# Reshaping a minibinder for a bacterial cysteine-rich CPCC protein

The target is a bacterial cysteine-rich CPCC protein, possibly a single domain of it: MIKDRIACPCCGFLTLESYGHFDLCEVCFWEDDLLQRVQPDYGGGANVPCLNEARENFRAFGACEREALECVRPPIPEEKGFA

The starting design is a 94-residue helical minibinder: QKIKKFKKFSKEEQRILFAIFDAQILAKRFQKLLQYYQNPQNGGLNTKKVIKLIKKFKRKLKRIKFEFYTYGLGESKEGKKILEIIDKFQKILD

Modelled complex:
Amino acid sequence: MIKDRIACPCCGFLTLESYGHFDLCEVCFWEDDLLQRVQPDYGGGANVPCLNEARENFRAFGACEREALECVRPPIPEEKGFA
Amino acid sequence: QKIKKFKKFSKEEQRILFAIFDAQILAKRFQKLLQYYQNPQNGGLNTKKVIKLIKKFKRKLKRIKFEFYTYGLGESKEGKKILEIIDKFQKILD
Repeated sequence: MIKDRIACPCCGFLTLESYGHFDLCEVCFWEDDLLQRVQPDYGGGANVPCLNEARENFRAFGACEREALECVRPPIPEEKGFA
Repeated sequence: QKIKKFKKFSKEEQRILFAIFDAQILAKRFQKLLQYYQNPQNGGLNTKKVIKLIKKFKRKLKRIKFEFYTYGLGESKEGKKILEIIDKFQKILD
């Protein structure tokens, strides 16, 4: 089935179905906390790092935080935008 | 884009609004957590993922409870029910 997916705020891959419903990005393990998305320096949400920190973490070592390294996976072609 | 609607509200107002929203979907979120636990395709990886997803859910429960107490959101009949549900989830997950 073809799915309309939206970009994870942390890693940018198309891993989420919708914003604001705590969908889990399987690629970087970011849970979509809408407050952390609209306040990217807010550290009190579902994720231990704020969104800004999580973005830096993904660029540095491939996950939203170090504790998630064992839970992530590479993106699949659909998540990269390959139809 | 759609997020521009939330810029009308102060950062404090946003925290309150999203705490209320998050509280309204707690049952759905807990059901998603159970689906990860019960999915056989998540076997070995599921154990690690489930533990970390439980931790994230516990953080959310704690945050919602904090906002409800701080802003008196638990004083209504509906707010009291939400706090009771949060207490039940916390006990289940302890």

The binder meets the target mainly through helices 2 and 3. The site combines hydrophobic patches (Phe22, Leu24 and Phe29; Leu34, Leu35 and Val38), acidic residues including Glu26, Glu31 and Glu70, and a glycine-rich loop from Tyr42 to Val48. Every structure and binding outcome here is computed, not measured.

## 1. Positions 15 and 29

The first variant changes arginine 15 to aspartate and arginine 29 to lysine, both in helix 2. Arg15 rests against target Leu35 and Tyr42, while Arg29 touches target Phe22 and forms a salt bridge with Glu31.

Judged against the starting design, the pair confers diminished predicted binding. The pose shifts, Asp15 makes no lasting contact, and Lys29 trades the salt bridge for a hydrogen bond to target Phe22's backbone. A short, negative aspartate probably suits this acidic target poorly, though either change could be responsible.

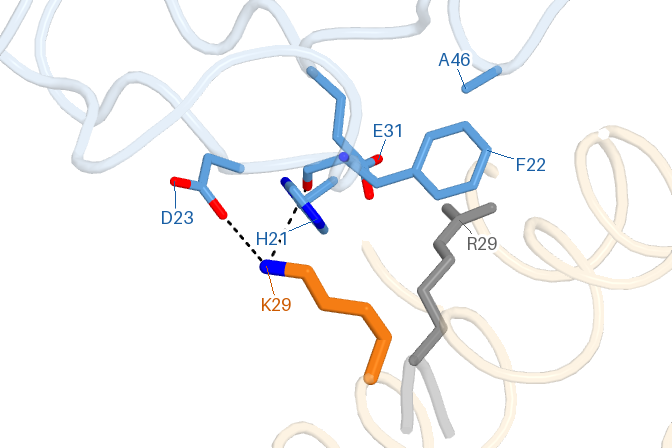
Arginine 29 to lysine near target Phe22 and Glu31, with the old side chain gray, the new one orange and target residues blue. The close-ups each come from a single predicted structure, whose polar contacts are dashed; a bond that most other predictions lack is treated as absent in the text.

## 2. Position 49

In helix 3, we change lysine 49 to methionine. The lysine pairs with target Glu26 and lies against Phe29 and Cys71.

This variant is predicted to bind less tightly than the starting design. Methionine keeps the nonpolar contacts but cannot form the salt bridge, which suggests the charge matters.

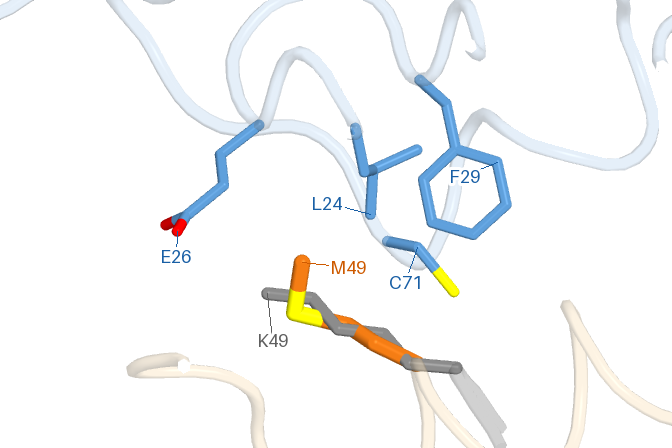
Lysine 49 to methionine, with target Glu26, Phe29 and Cys71.

## 3. Position 48

Next door, we change lysine 48 to glutamate. The lysine leans on target Glu70.

The model says this weakens the interface. Glu48 finds no steady partner, plausibly because the two negative side chains repel. The starting design remains the current lead.

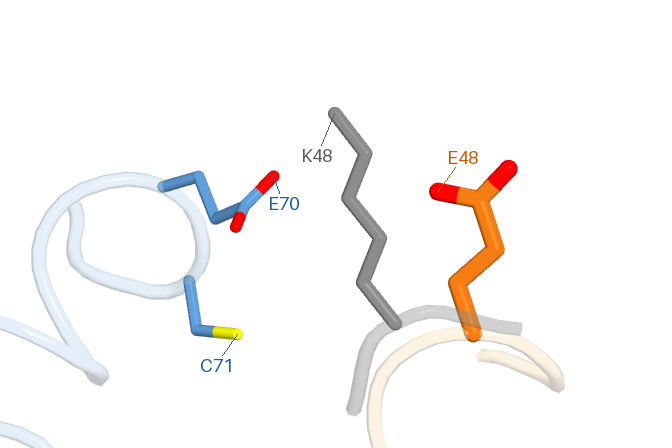
Lysine 48 to glutamate, beside target Glu70 and Cys71.

## 4. Positions 56 and 63

This variant changes lysine 56 to isoleucine and arginine 63 to asparagine, both in helix 3. Lys56 lies against target Phe29 and Glu31 and hydrogen-bonds to Asn47 and Phe29's backbone. Arg63 rests on target Tyr42 and hydrogen-bonds to it.

Here's the takeaway: predicted binding deteriorates sharply. The model cannot place the binder reliably, so there are no new contacts to read. Isoleucine cannot supply lysine's side-chain hydrogen bonds, and asparagine lacks arginine's reach, so both may contribute.

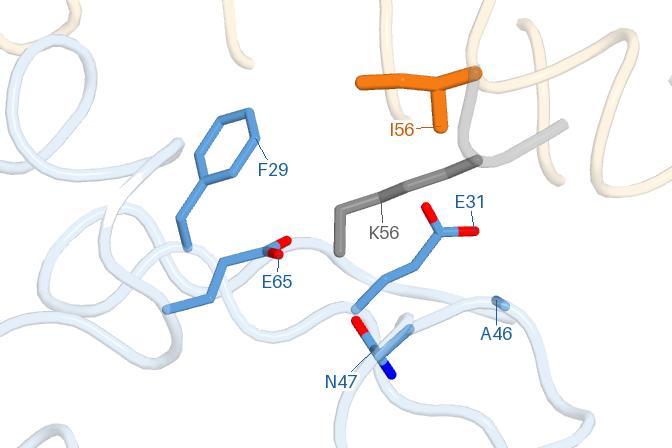
Lysine 56 to isoleucine, laid onto the earlier design's pose near target Phe29, Glu31 and Asn47.

## 5. Positions 20 and 29

Here we change isoleucine 20 to glutamine and arginine 29 to lysine. Ile20, in helix 2, has no regular target contact, whereas Arg29 engages target Phe22 and Glu31.

The thing to know about this pair is that it greatly strengthens the predicted interaction, making it the current lead. Gln20 stays off the target. Lys29 touches target His21 and Phe22 and hydrogen-bonds to His21's backbone. That bond may help, but Lys29 also appeared in the weaker first variant, so it cannot take the credit alone.

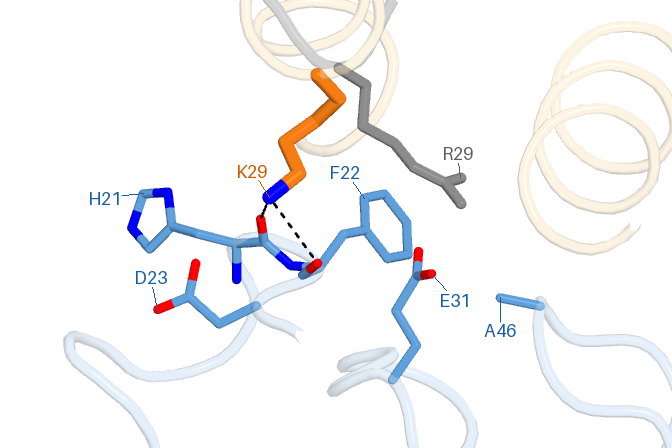
Arginine 29 to lysine, with target His21, Phe22, Asp23 and Glu31.

## 6. Positions 45 and 56

We now change leucine 45 to tyrosine and lysine 56 to leucine. Leu45 sits in a binder loop against target Glu70, and Lys56 hydrogen-bonds to target Asn47 and Phe29's backbone.

Judged against the current lead, this variant's predicted hold is far looser, and no dependable pose emerges. Losing Lys56's polar tip is again a suspect, though the bulkier tyrosine could also interfere.

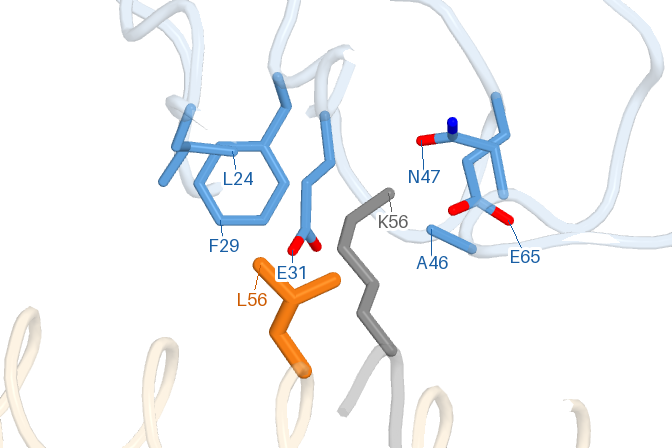
Lysine 56 to leucine, with target Phe29, Glu31 and Asn47.

## 7. Position 16

The only change is isoleucine 16 to alanine, at a helix 2 position with no persistent target contact.

Compared with the current lead, it confers improved predicted binding and is carried forward. Ala16 does not engage the target either, and binder Lys29 loses its contact with target Phe22. The contacts don't explain this gain.

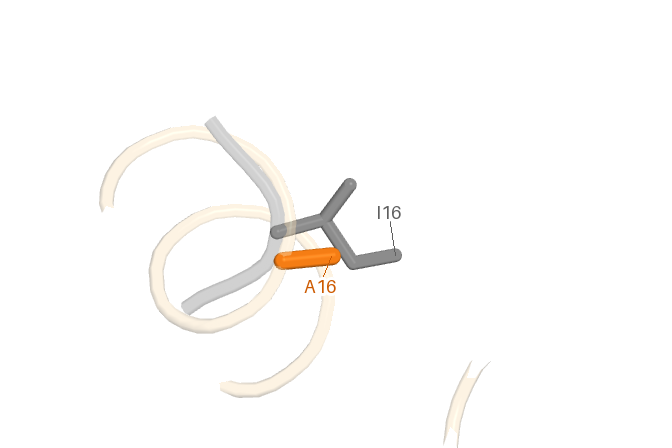
Isoleucine 16 to alanine, with no target residue close enough to draw.

## 8. Positions 53 and 56

This variant changes leucine 53 to isoleucine and lysine 56 to histidine. Leu53, in helix 3, nestles against target Leu24 and Phe29, while Lys56 reaches target Phe29, Glu31 and Asn47.

It is predicted to bind far less tightly than the current lead, with no trustworthy pose. Every replacement of Lys56 has ended this way, suggesting a need for a long, positive hydrogen-bond donor, although each came with another change.

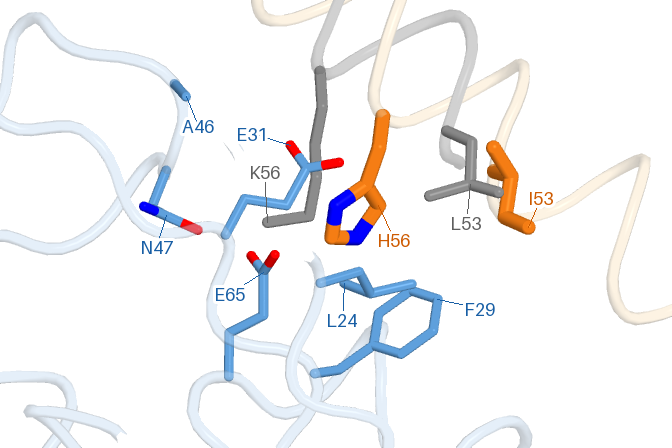
Lysine 56 to histidine and leucine 53 to isoleucine, near target Leu24, Phe29 and Asn47.

## 9. Positions 27, 52 and 63

We change alanine 27 to aspartate, lysine 52 to leucine and arginine 63 to asparagine. Ala27, in helix 2, sits off the interface. Lys52, in helix 3, touches target Phe29 and Cys71, bonds to Glu67's backbone and pairs with Glu70. Arg63 now lies against target Leu35 and Tyr42.

The model says the trio weakens the interface. Asp27 stays clear of the target, and Leu52 swaps polar bonds for packing against target Phe29, Glu67 and Ala68. Asn63 hydrogen-bonds to target Tyr42 and Gly44's backbone but leaves Leu35. Those new bonds apparently don't offset the combined losses.

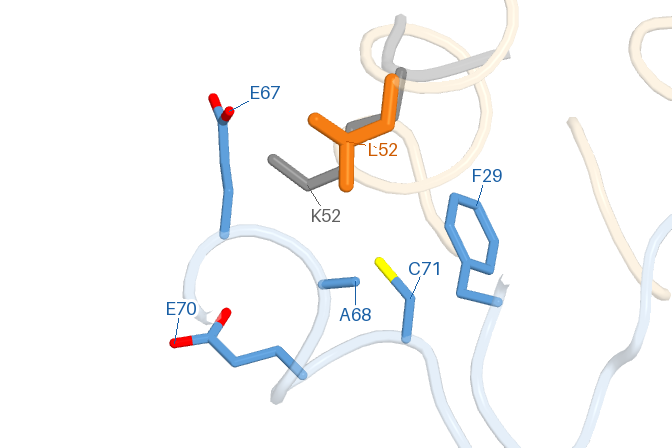
Lysine 52 to leucine, with target Phe29, Glu67, Ala68 and Glu70.

## 10. Positions 52 and 63

Next come lysine 52 to arginine and arginine 63 to leucine. Lys52 forms the salt bridge to target Glu70, and Arg63 covers target Leu35 and Tyr42.

The takeaway here is that predicted binding deteriorates badly. Arg52 keeps most of lysine's contacts but misses target Glu70, and Leu63 reaches only target Gly45. Binder Lys56 also loses its bond to target Phe29's backbone, so the damage may spread along helix 3.

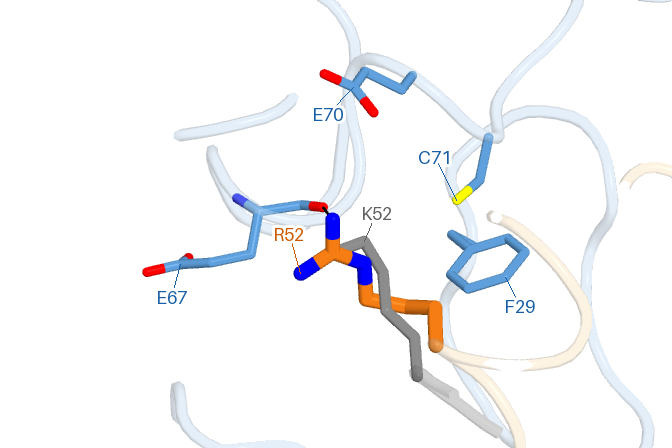
Lysine 52 to arginine, with target Phe29, Glu67, Glu70 and Cys71.

## 11. Positions 6 and 48

We change phenylalanine 6 to histidine and lysine 48 to tyrosine. Phe6, in helix 1, just grazes target Val38. In the current lead, Lys48 forms a salt bridge with target Glu70.

This pair greatly weakens the predicted interaction. His6 has no stable contact, and Tyr48 lies against target Glu70 and Cys71. Binder Lys52 loses its bonds to target Glu67 and Glu70, perhaps disturbed by the large ring nearby.

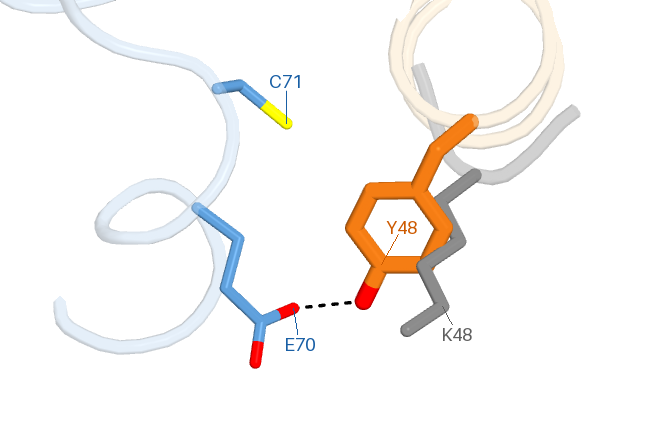
Lysine 48 to tyrosine, beside target Glu70 and Cys71.

## 12. Positions 21, 48 and 52

This variant changes phenylalanine 21 to methionine, lysine 48 to isoleucine and lysine 52 to leucine. Phe21, in helix 2, only brushes target Leu34, and both lysines pair with target Glu70.

Its predicted hold is firmer, so it becomes the current lead with all three changes. Met21 settles against target Leu34, Ile48 against Cys71, and Leu52 against Phe29, Glu67 and Ala68. Binder Lys55 gains a salt bridge to target Glu67, and helix 1 picks up target Tyr19 and Leu34. Better packing seems to outweigh the lost Glu70 pairings, though no single change is isolated.

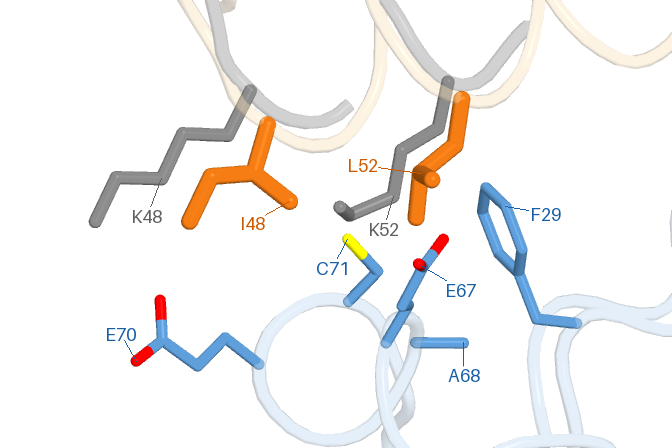
Lysine 52 to leucine and lysine 48 to isoleucine, with target Phe29, Glu67, Ala68 and Cys71.

## 13. Positions 13 and 84

We change glutamate 13 to isoleucine in helix 2 and glutamate 84 to lysine in helix 4. Neither glutamate holds a target contact.

Against the current lead, the pair confers diminished predicted binding. Neither replacement engages the target, yet helix 1 loses contact with target Tyr19, Leu34 and Val38. Any effect is presumably indirect.

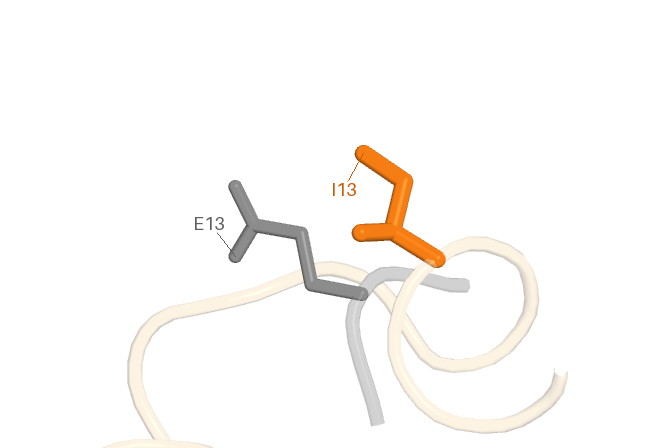
Glutamate 13 to isoleucine, with no target residue near enough to show.

## 14. Positions 60 and 63

In helix 3, we change lysine 60 to alanine and arginine 63 to asparagine. Lys60 touches target Phe22 and Ala46 and pairs with Glu31, while Arg63 meets target Leu35 and Tyr42.

This variant is expected to bind much less tightly than the current lead. Ala60 keeps only target Ala46, and Asn63 turns to target Gly44 and Gly45. Shortening both side chains likely costs too much packing and charge complementarity.

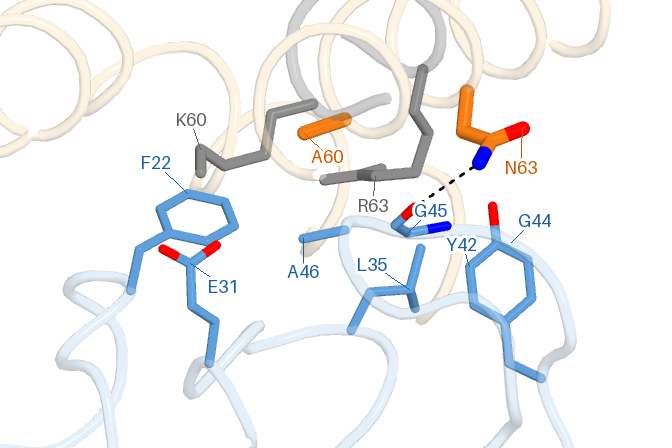
Arginine 63 to asparagine and lysine 60 to alanine, with target Phe22, Glu31, Leu35 and Tyr42.

## 15. Positions 13 and 63

Here we combine glutamate 13 to isoleucine with arginine 63 to asparagine. Glu13 is off the interface, and Arg63 lies against target Leu35 and Tyr42.

The model says this severely weakens the interface. Ile13 remains unengaged, Asn63 bonds only to target Gly44's backbone, and helix 1 again sheds contacts. The drop exceeds that of variant 13, which also carried Ile13, pointing toward the loss of Arg63.

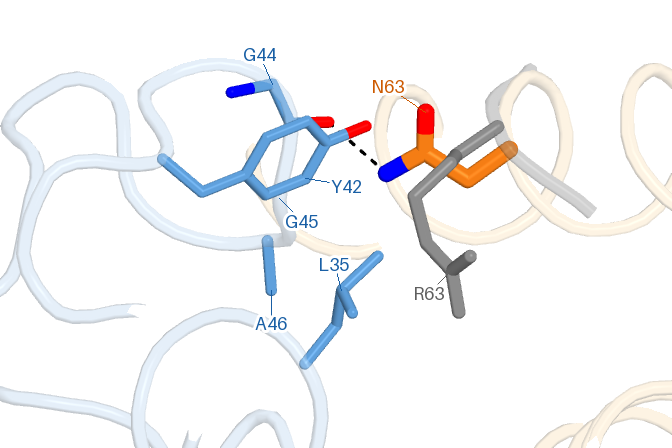
Arginine 63 to asparagine, with target Leu35, Tyr42 and Gly44.

## 16. Positions 27 and 63

We change alanine 27 to aspartate and arginine 63 to asparagine. Ala27 has no target partner, whereas Arg63 spans target Leu35 and Tyr42.

The takeaway: predicted binding deteriorates. Asp27 stays unpaired, and Asn63 hydrogen-bonds to target Tyr42 and touches Gly45 but misses Leu35. Binder Phe6 and Met21 both lose target Leu34. Every variant replacing Arg63 has fared worse, suggesting its length and charge matter, though it was never changed alone.

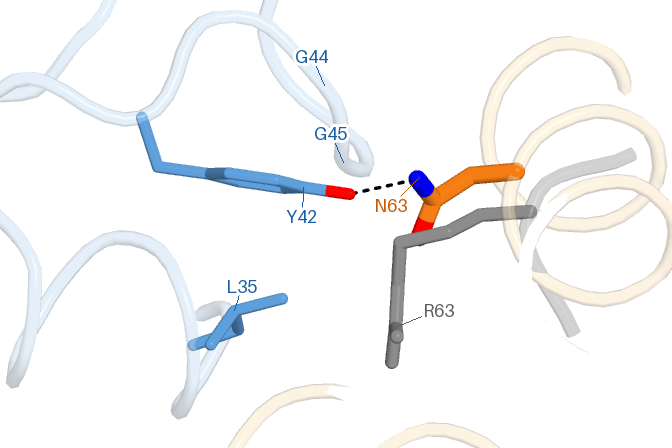
Arginine 63 to asparagine, with target Leu35, Tyr42 and Gly45.

## What this target wants

The best design overall is variant 12, which carries Ala16, Gln20, Met21, Lys29, Ile48 and Leu52. It has a confidently modeled interface and is predicted to bind far better than the starting design.

Its sequence is: QKIKKFKKFSKEEQRALFAQMDAQILAKKFQKLLQYYQNPQNGGLNTIKVILLIKKFKRKLKRIKFEFYTYGLGESKEGKKILEIIDKFQKILD

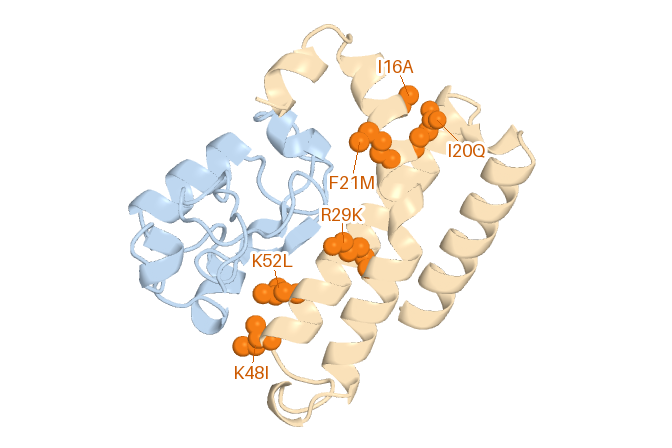
The final complex, with the target pale blue, the binder pale orange and side chains that differ from the start as orange spheres.

The predictions favor long, positive side chains along binder helix 3: Lys49 for target Glu26, Lys56 for target Asn47 and Phe29's backbone, Lys60 for target Glu31, and Arg63 across target Leu35 and Tyr42. Only Lys49 was tested alone. Binder Arg59, never varied, hydrogen-bonds to the backbone of the target's glycine-rich loop.

They also favor nonpolar side chains on the hydrophobic patches. Binder Ile48, Leu52 and Leu53 cover target Cys71, Phe29 and Leu24, while binder Phe6, Phe18 and Met21 gather around target Leu34. On helix 2, Arg15 meets target Leu35, and Lys29 engages target His21 and Asp23. Off the interface, the models prefer alanine to isoleucine at binder position 16, for reasons unclear.

The predictions argue against removing the charge at binder position 49, placing glutamate at 48, or shortening the side chains at 56, 60 and 63. Aspartate at 15 and tyrosine at 48 also look unpromising, though each was tried only alongside another change.